Nanobody variants against an HPr domain-containing protein

Target sequence: MVSYKIMLNTINDVKNFVNIVSKYEFEVDLTSGRYVIDAKSIMGIFSLDLSKPIRLDAQCDANSKFIEEIKPFIVE

Starting nanobody (VHH): EVQLVESGGGLVQPGGSLTLSCAASGSVSSINATAWYRQAPGKKRELVAGITKAGLILYMDSVKGRFTISRDNAKNSVYLQMNSLRAEDTAVYYCAAYELRPGPHGYLKEYWGQGTLVTVSS

Folding the sequences together gives this model.
Amino acid sequence: MVSYKIMLNTINDVKNFVNIVSKYEFEVDLTSGRYVIDAKSIMGIFSLDLSKPIRLDAQCDANSKFIEEIKPFIVE
Amino acid sequence: EVQLVESGGGLVQPGGSLTLSCAASGSVSSINATAWYRQAPGKKRELVAGITKAGLILYMDSVKGRFTISRDNAKNSVYLQMNSLRAEDTAVYYCAAYELRPGPHGYLKEYWGQGTLVTVSS
Repeated sequence: MVSYKIMLNTINDVKNFVNIVSKYEFEVDLTSGRYVIDAKSIMGIFSLDLSKPIRLDAQCDANSKFIEEIKPFIVE
Repeated sequence: EVQLVESGGGLVQPGGSLTLSCAASGSVSSINATAWYRQAPGKKRELVAGITKAGLILYMDSVKGRFTISRDNAKNSVYLQMNSLRAEDTAVYYCAAYELRPGPHGYLKEYWGQGTLVTVSS
């Protein structure tokens, strides 16, 4: 499992992010405060407070290509 | 709880226009986002447009420029204005509402309406 903080600043960021996550079979969860949602759910993401960094947890290896693809959204 | 009732479906000619309405009742202040989905015969249900509590709007590319989602908070209603309708827009249109549920296991609660049929035919 790998964990990052991400920002999704625009509608296009959200669309691009969901497209990336949806290519992979492993689970990706987004956490904002006490809310946990499936990163493959575009309306789940839109329901979160996008003005703040969101915690990402992915059930993948640290060597996965997924990490390189989401790097533009990572803020820490 | 939230209840959603869609209305405004019907038969329309290609190039025509139609307005769908989604009226929400119950715990409406808890709704974080509302969306329209559609399901054509033999196809999976697909997102059409969404609007968040903060007013952020999303459209699928296939409807962008033709459809407009809007909200009237005084009436607890969300609308889908559909212009330049095509045969491929024929579907049952569903309203969905989303609530972030706090607690030991926060999650996204979904509420669905019954659907309203839109038929675009010559």

The site on this HPr domain-containing protein combined helical residues (I11, K15, I42, M43, G44, F46, S47), a strand (Y35, V36, I37) and loop residues (R34, S41, L48, L50). Much of that surface is hydrophobic.

All structures and outcomes here were computed, and none was confirmed by experiment. Numbering is sequential along each chain and follows no antibody scheme. Every substitution was made in the binder, on the best design so far, which I call the reference.

1. L58G removed a CDR2 side chain that lay against target K15, I42 and F46. After this substitution, the binder showed a predicted loss in affinity, so the start remained the reference. G58 only grazed target I11, and the likely cost was the leucine's cover over a hydrophobic patch.

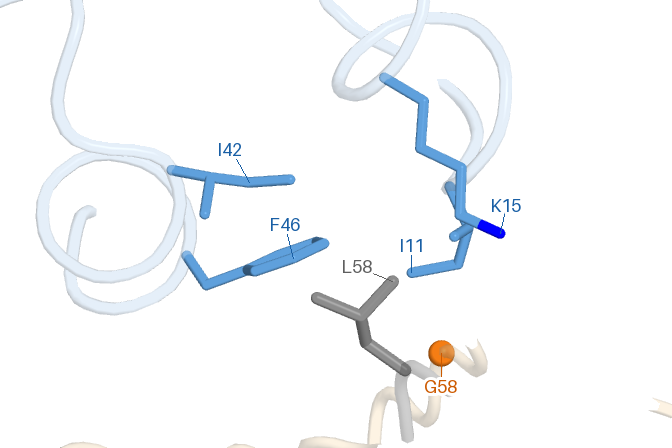
L58G, with the old residue in gray, the new one in orange, and target I11, K15, I42 and F46 in blue. The close-ups each come from a single predicted structure, whose polar contacts are dashed; a bond that most other predictions lack is treated as absent in the text.

2. Y98F and R101I came together in CDR3, where Y98 rested on target M43 and R101 just reached target Y35. Against the reference, the prediction was far better, and both were carried forward. F98 and I101 kept those same contacts. Elsewhere, binder Y37, L47 and L58 picked up target M43, I42 and I11 respectively, while binder N32 lost target S47. Shedding a hydroxyl and a charge may have suited the nonpolar surface, but neither substitution was tested alone.

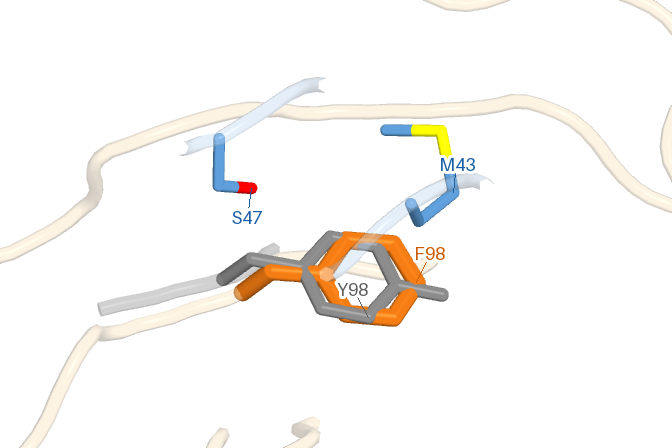
Y98F, shown with target M43 and S47.

3. P102V replaced a CDR3 proline that sat against target R34 and Y35. Relative to the reference, it weakened the modelled association and was dropped. Valine touched the same residues, but neighbouring binder G103 lost its backbone hydrogen bond to target R34. The proline ring probably held the loop in position for that bond.

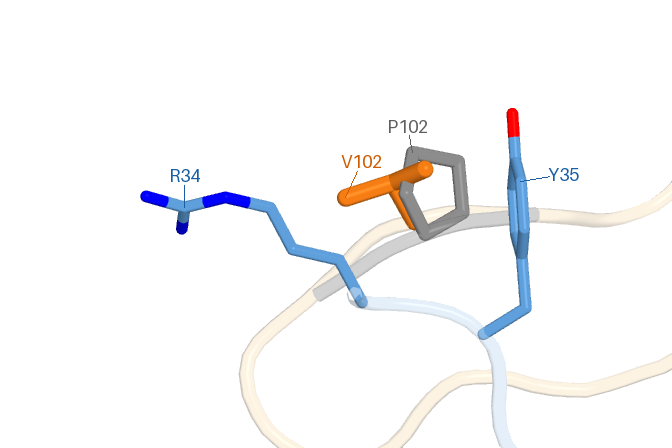
P102V, shown with target R34 and Y35.

4. L108Y changed the CDR3 leucine lying over target G44. The predicted consequence was much weaker binding, and the reference stood. Y108 hydrogen-bonded to target S41 in place of the G44 contact, and binder L58 gained contact with target K15. A glycine leaves a shallow patch on a helix, which may have suited leucine better than a large ring with a polar tip.

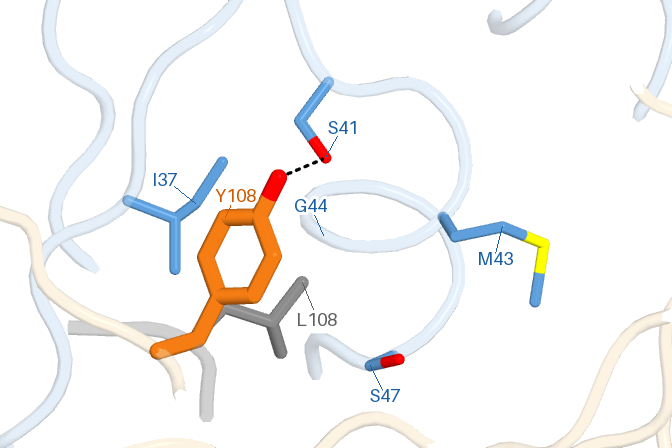
L108Y, shown with target I37, S41, M43, G44 and S47.

5. Y107G removed a CDR3 tyrosine that only brushed target V36. The variant was expected to surpass the reference in binding, and it became the new reference. G107 formed a backbone-to-backbone hydrogen bond with V36. Glycine's small size and conformational freedom plausibly let the loop pair with the target strand.

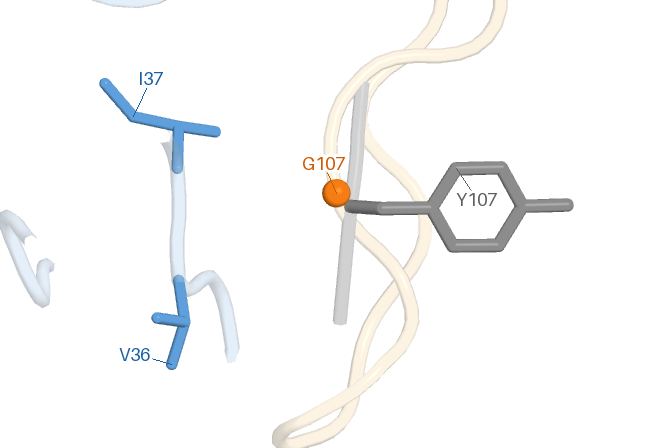
Y107G, shown with target V36 and I37.

6. I51V shortened a CDR2 residue in marginal contact with target F46. Afterwards, predicted affinity was about level with the reference, and I51 stayed. Valine made the same faint contact, so the missing carbon apparently contributed little.

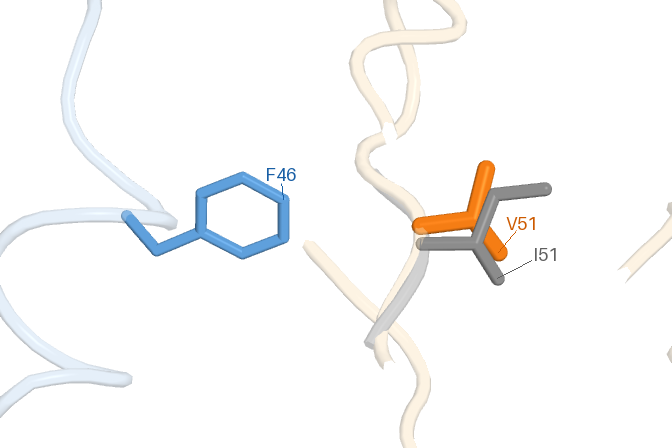
I51V, shown with target F46.

7. T34P replaced a CDR1 threonine that scarcely reached target M43. Compared with the reference, the computed result was far worse, and the substitution was discarded. P34 was just as peripheral, but binder L58 lost its contact with target I42. Proline restricts the backbone and lacks an amide hydrogen, so it may have disturbed the structure supporting the binding face.

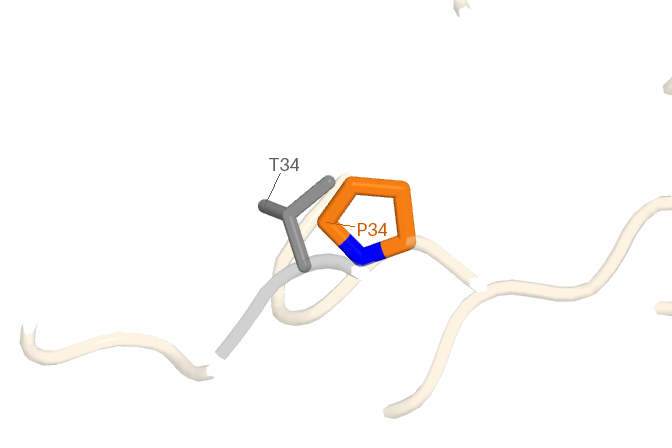
T34P, with no target residue close enough to be drawn.

8. T52W and I101Y were paired, at positions where T52 in CDR2 leaned on target F46 and I101 skimmed target Y35. Together they greatly weakened the predicted association, and neither was kept. W52 contacted target M43 and F46 and hydrogen-bonded to S47, while Y101 remained marginal. Binder N32, M60 and L108 also gained contacts, but binder L56 and L58 lost target I11, and binder L100 lost target L48. The bulky tryptophan may have displaced useful packing, although its effect cannot be separated from that of I101Y.

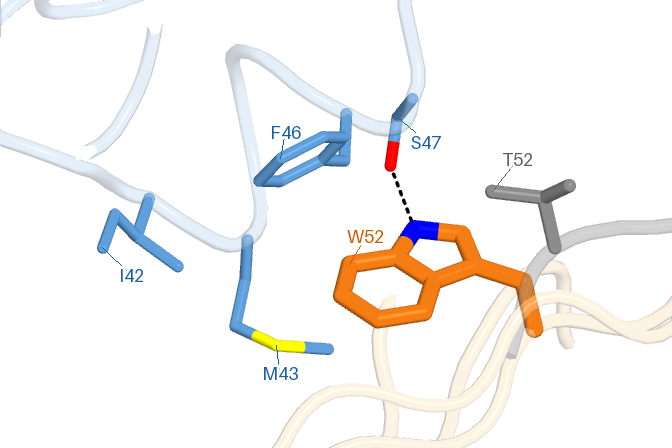
T52W, shown with target I42, M43, F46 and S47.

9. L100I altered the CDR3 leucine nestled among target Y35, S47 and L48. The modelled consequence was much weaker binding, so L100 stayed. Isoleucine touched the same residues, which left the loss unexplained by contacts. Branching closer to the backbone may have fitted this spot or the loop's shape less well.

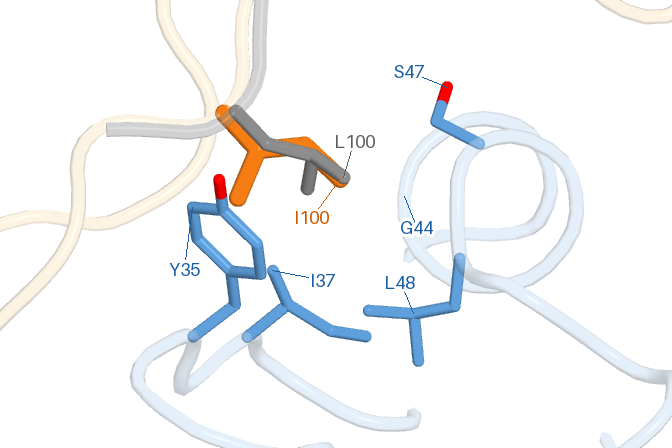
L100I, shown with target Y35, I37, G44, S47 and L48.

10. L56F and G107K shared a round. L56 in CDR2 spanned target I11 and F46, and G107 made the backbone bond to target V36. The variant was expected to fall far short of the reference in binding and was set aside. F56 kept F46 but lost I11, while K107 lost the hydrogen bond and only grazed V36. Either could have been responsible, though the missing bond fitted the idea that this pairing favored glycine.

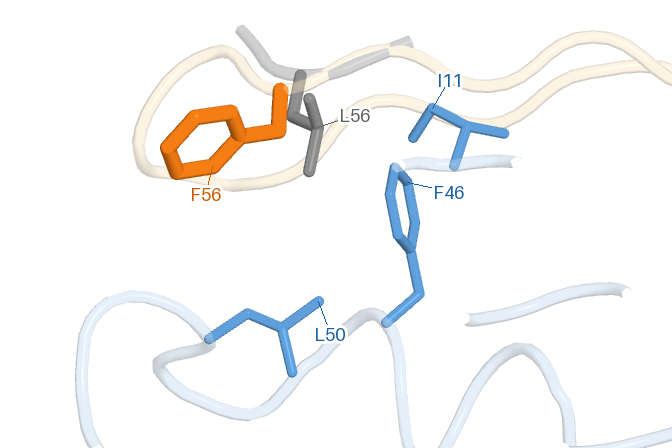
L56F, shown with target I11, F46 and L50.

11. F98V replaced the ring resting on target M43. After the substitution, predicted affinity fell below that of the reference, and F98 was retained. Valine still reached M43, but binder L108 came off target G44. The larger ring probably covered the methionine better and helped support nearby CDR3 packing.

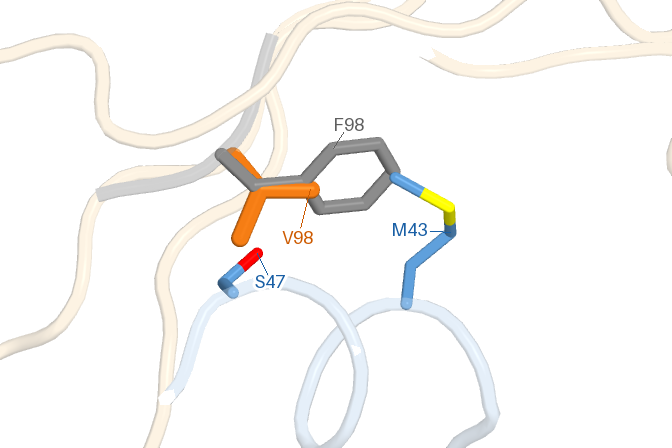
F98V, shown with target M43 and S47.

12. L108N put an amide in place of the leucine over target G44. Against the reference, the prediction was far worse, and leucine stayed. N108 made only glancing contacts with target I37, S41, M43 and G44. Asparagine is roughly leucine-shaped, which suggested that nonpolar character mattered here.

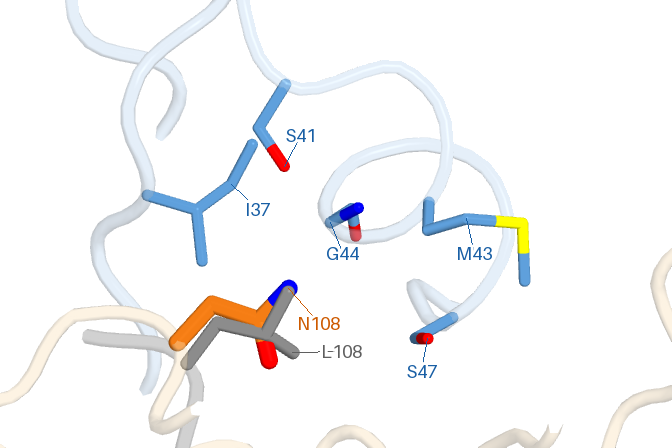
L108N, shown with target I37, S41, M43, G44 and S47.

13. L108Y again replaced the leucine over target G44, this time in a reference carrying G107. It greatly weakened the modelled association and was not kept. Y108 hydrogen-bonded to target S41 and lay against both S41 and G44. Since tyrosine fared badly with or without the G44 contact, its bulk or polarity seemed the likelier problem.

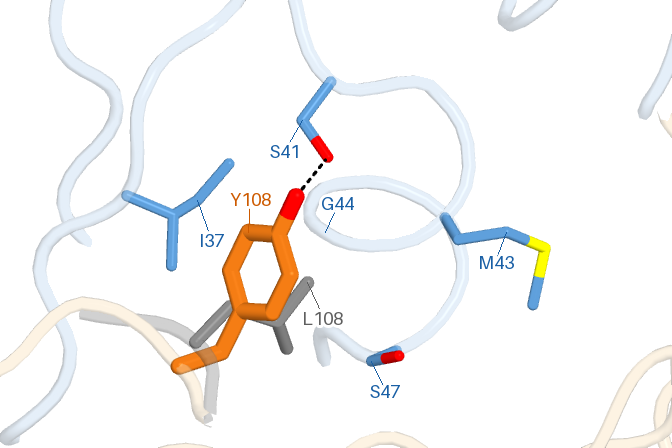
L108Y, shown with target I37, S41, M43, G44 and S47.

14. I57L changed a CDR2 residue on the fringe of target I11 and F46. The predicted consequence was roughly preserved binding, leaving the reference unchanged. L57 remained on the fringe, although binder L58 lost its contact with I11. Branching probably mattered little in a side chain so lightly engaged.

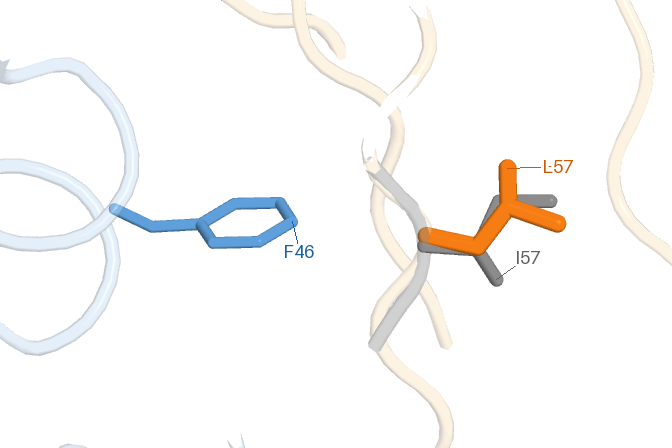
I57L, shown with target F46.

15. T52N replaced the CDR2 threonine leaning on target F46. This variant was expected to surpass the reference in binding, and it took over as the reference. N52 kept the packing and added a hydrogen bond to the F46 backbone, while binder A33 gained target F46 and binder L108 gained target M43. The compact amide probably reached the backbone without crowding its neighbours.

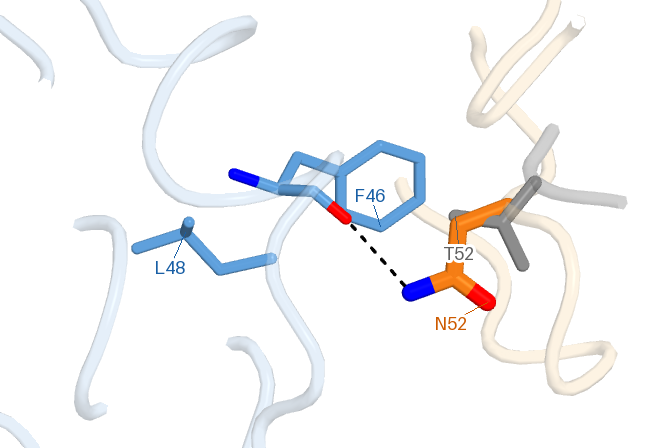
T52N, shown with target F46 and L48.

16. G103Q added a side chain to the CDR3 glycine whose backbone bonded to that of target R34. Afterwards, the binder showed near parity with the reference in predicted affinity, and G103 stayed. Q103 kept the bond and also lay against target V36. The backbone interaction seemed to be what counted, since the added contact brought no clear benefit.

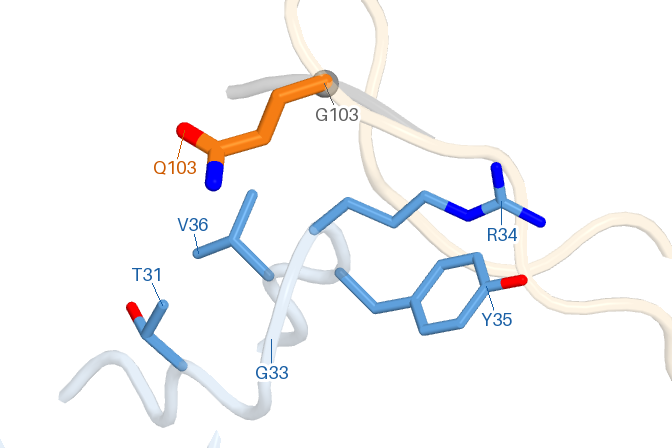
G103Q, shown with target T31, G33, R34, Y35 and V36.

The best design of the series was the one from round 15, carrying T52N, Y98F, R101I and Y107G. It ranked far above the start, and its interface was predicted with confidence.

Final sequence: EVQLVESGGGLVQPGGSLTLSCAASGSVSSINATAWYRQAPGKKRELVAGINKAGLILYMDSVKGRFTISRDNAKNSVYLQMNSLRAEDTAVYYCAAFELIPGPHGGLKEYWGQGTLVTVSS

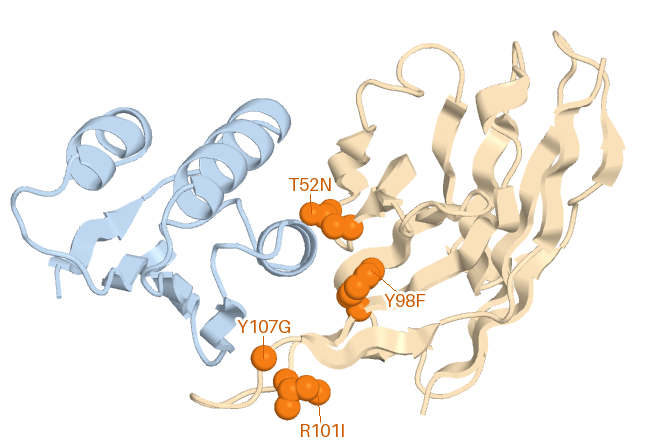
The whole final complex, with the target in pale blue, the binder in pale orange and the side chains that differ from the start as orange spheres.

For this target, the predictions favored closely fitted hydrophobic side chains. Binder L56 and L58 covered target I11 and F46, with L58 also reaching I42. An aromatic ring at binder 98 suited target M43, and the best design had phenylalanine there, introduced together with I101. Leucine was preferred at binder 100, against target Y35, S47 and L48, and at binder 108, over target M43 and G44.

The favored polar interactions used the target's backbone: binder N52 bonded to target F46, glycine at binder 107 allowed a bond to target V36 when introduced, and binder P102 appeared to position G103 against target R34. Binder Y59 and D61 held target K15 through a backbone hydrogen bond and a salt bridge, but neither was varied. I51V, I57L and G103Q made little difference.

The predictions argued against trimming binder 58 or 98, isoleucine at 100, tyrosine or asparagine at 108, proline at 34 and valine at 102. They also disfavored T52W with I101Y and L56F with G107K, each judged only as a pair. An added contact or hydrogen bond was not enough by itself, and it appeared to help only when the new residue also fitted its surroundings.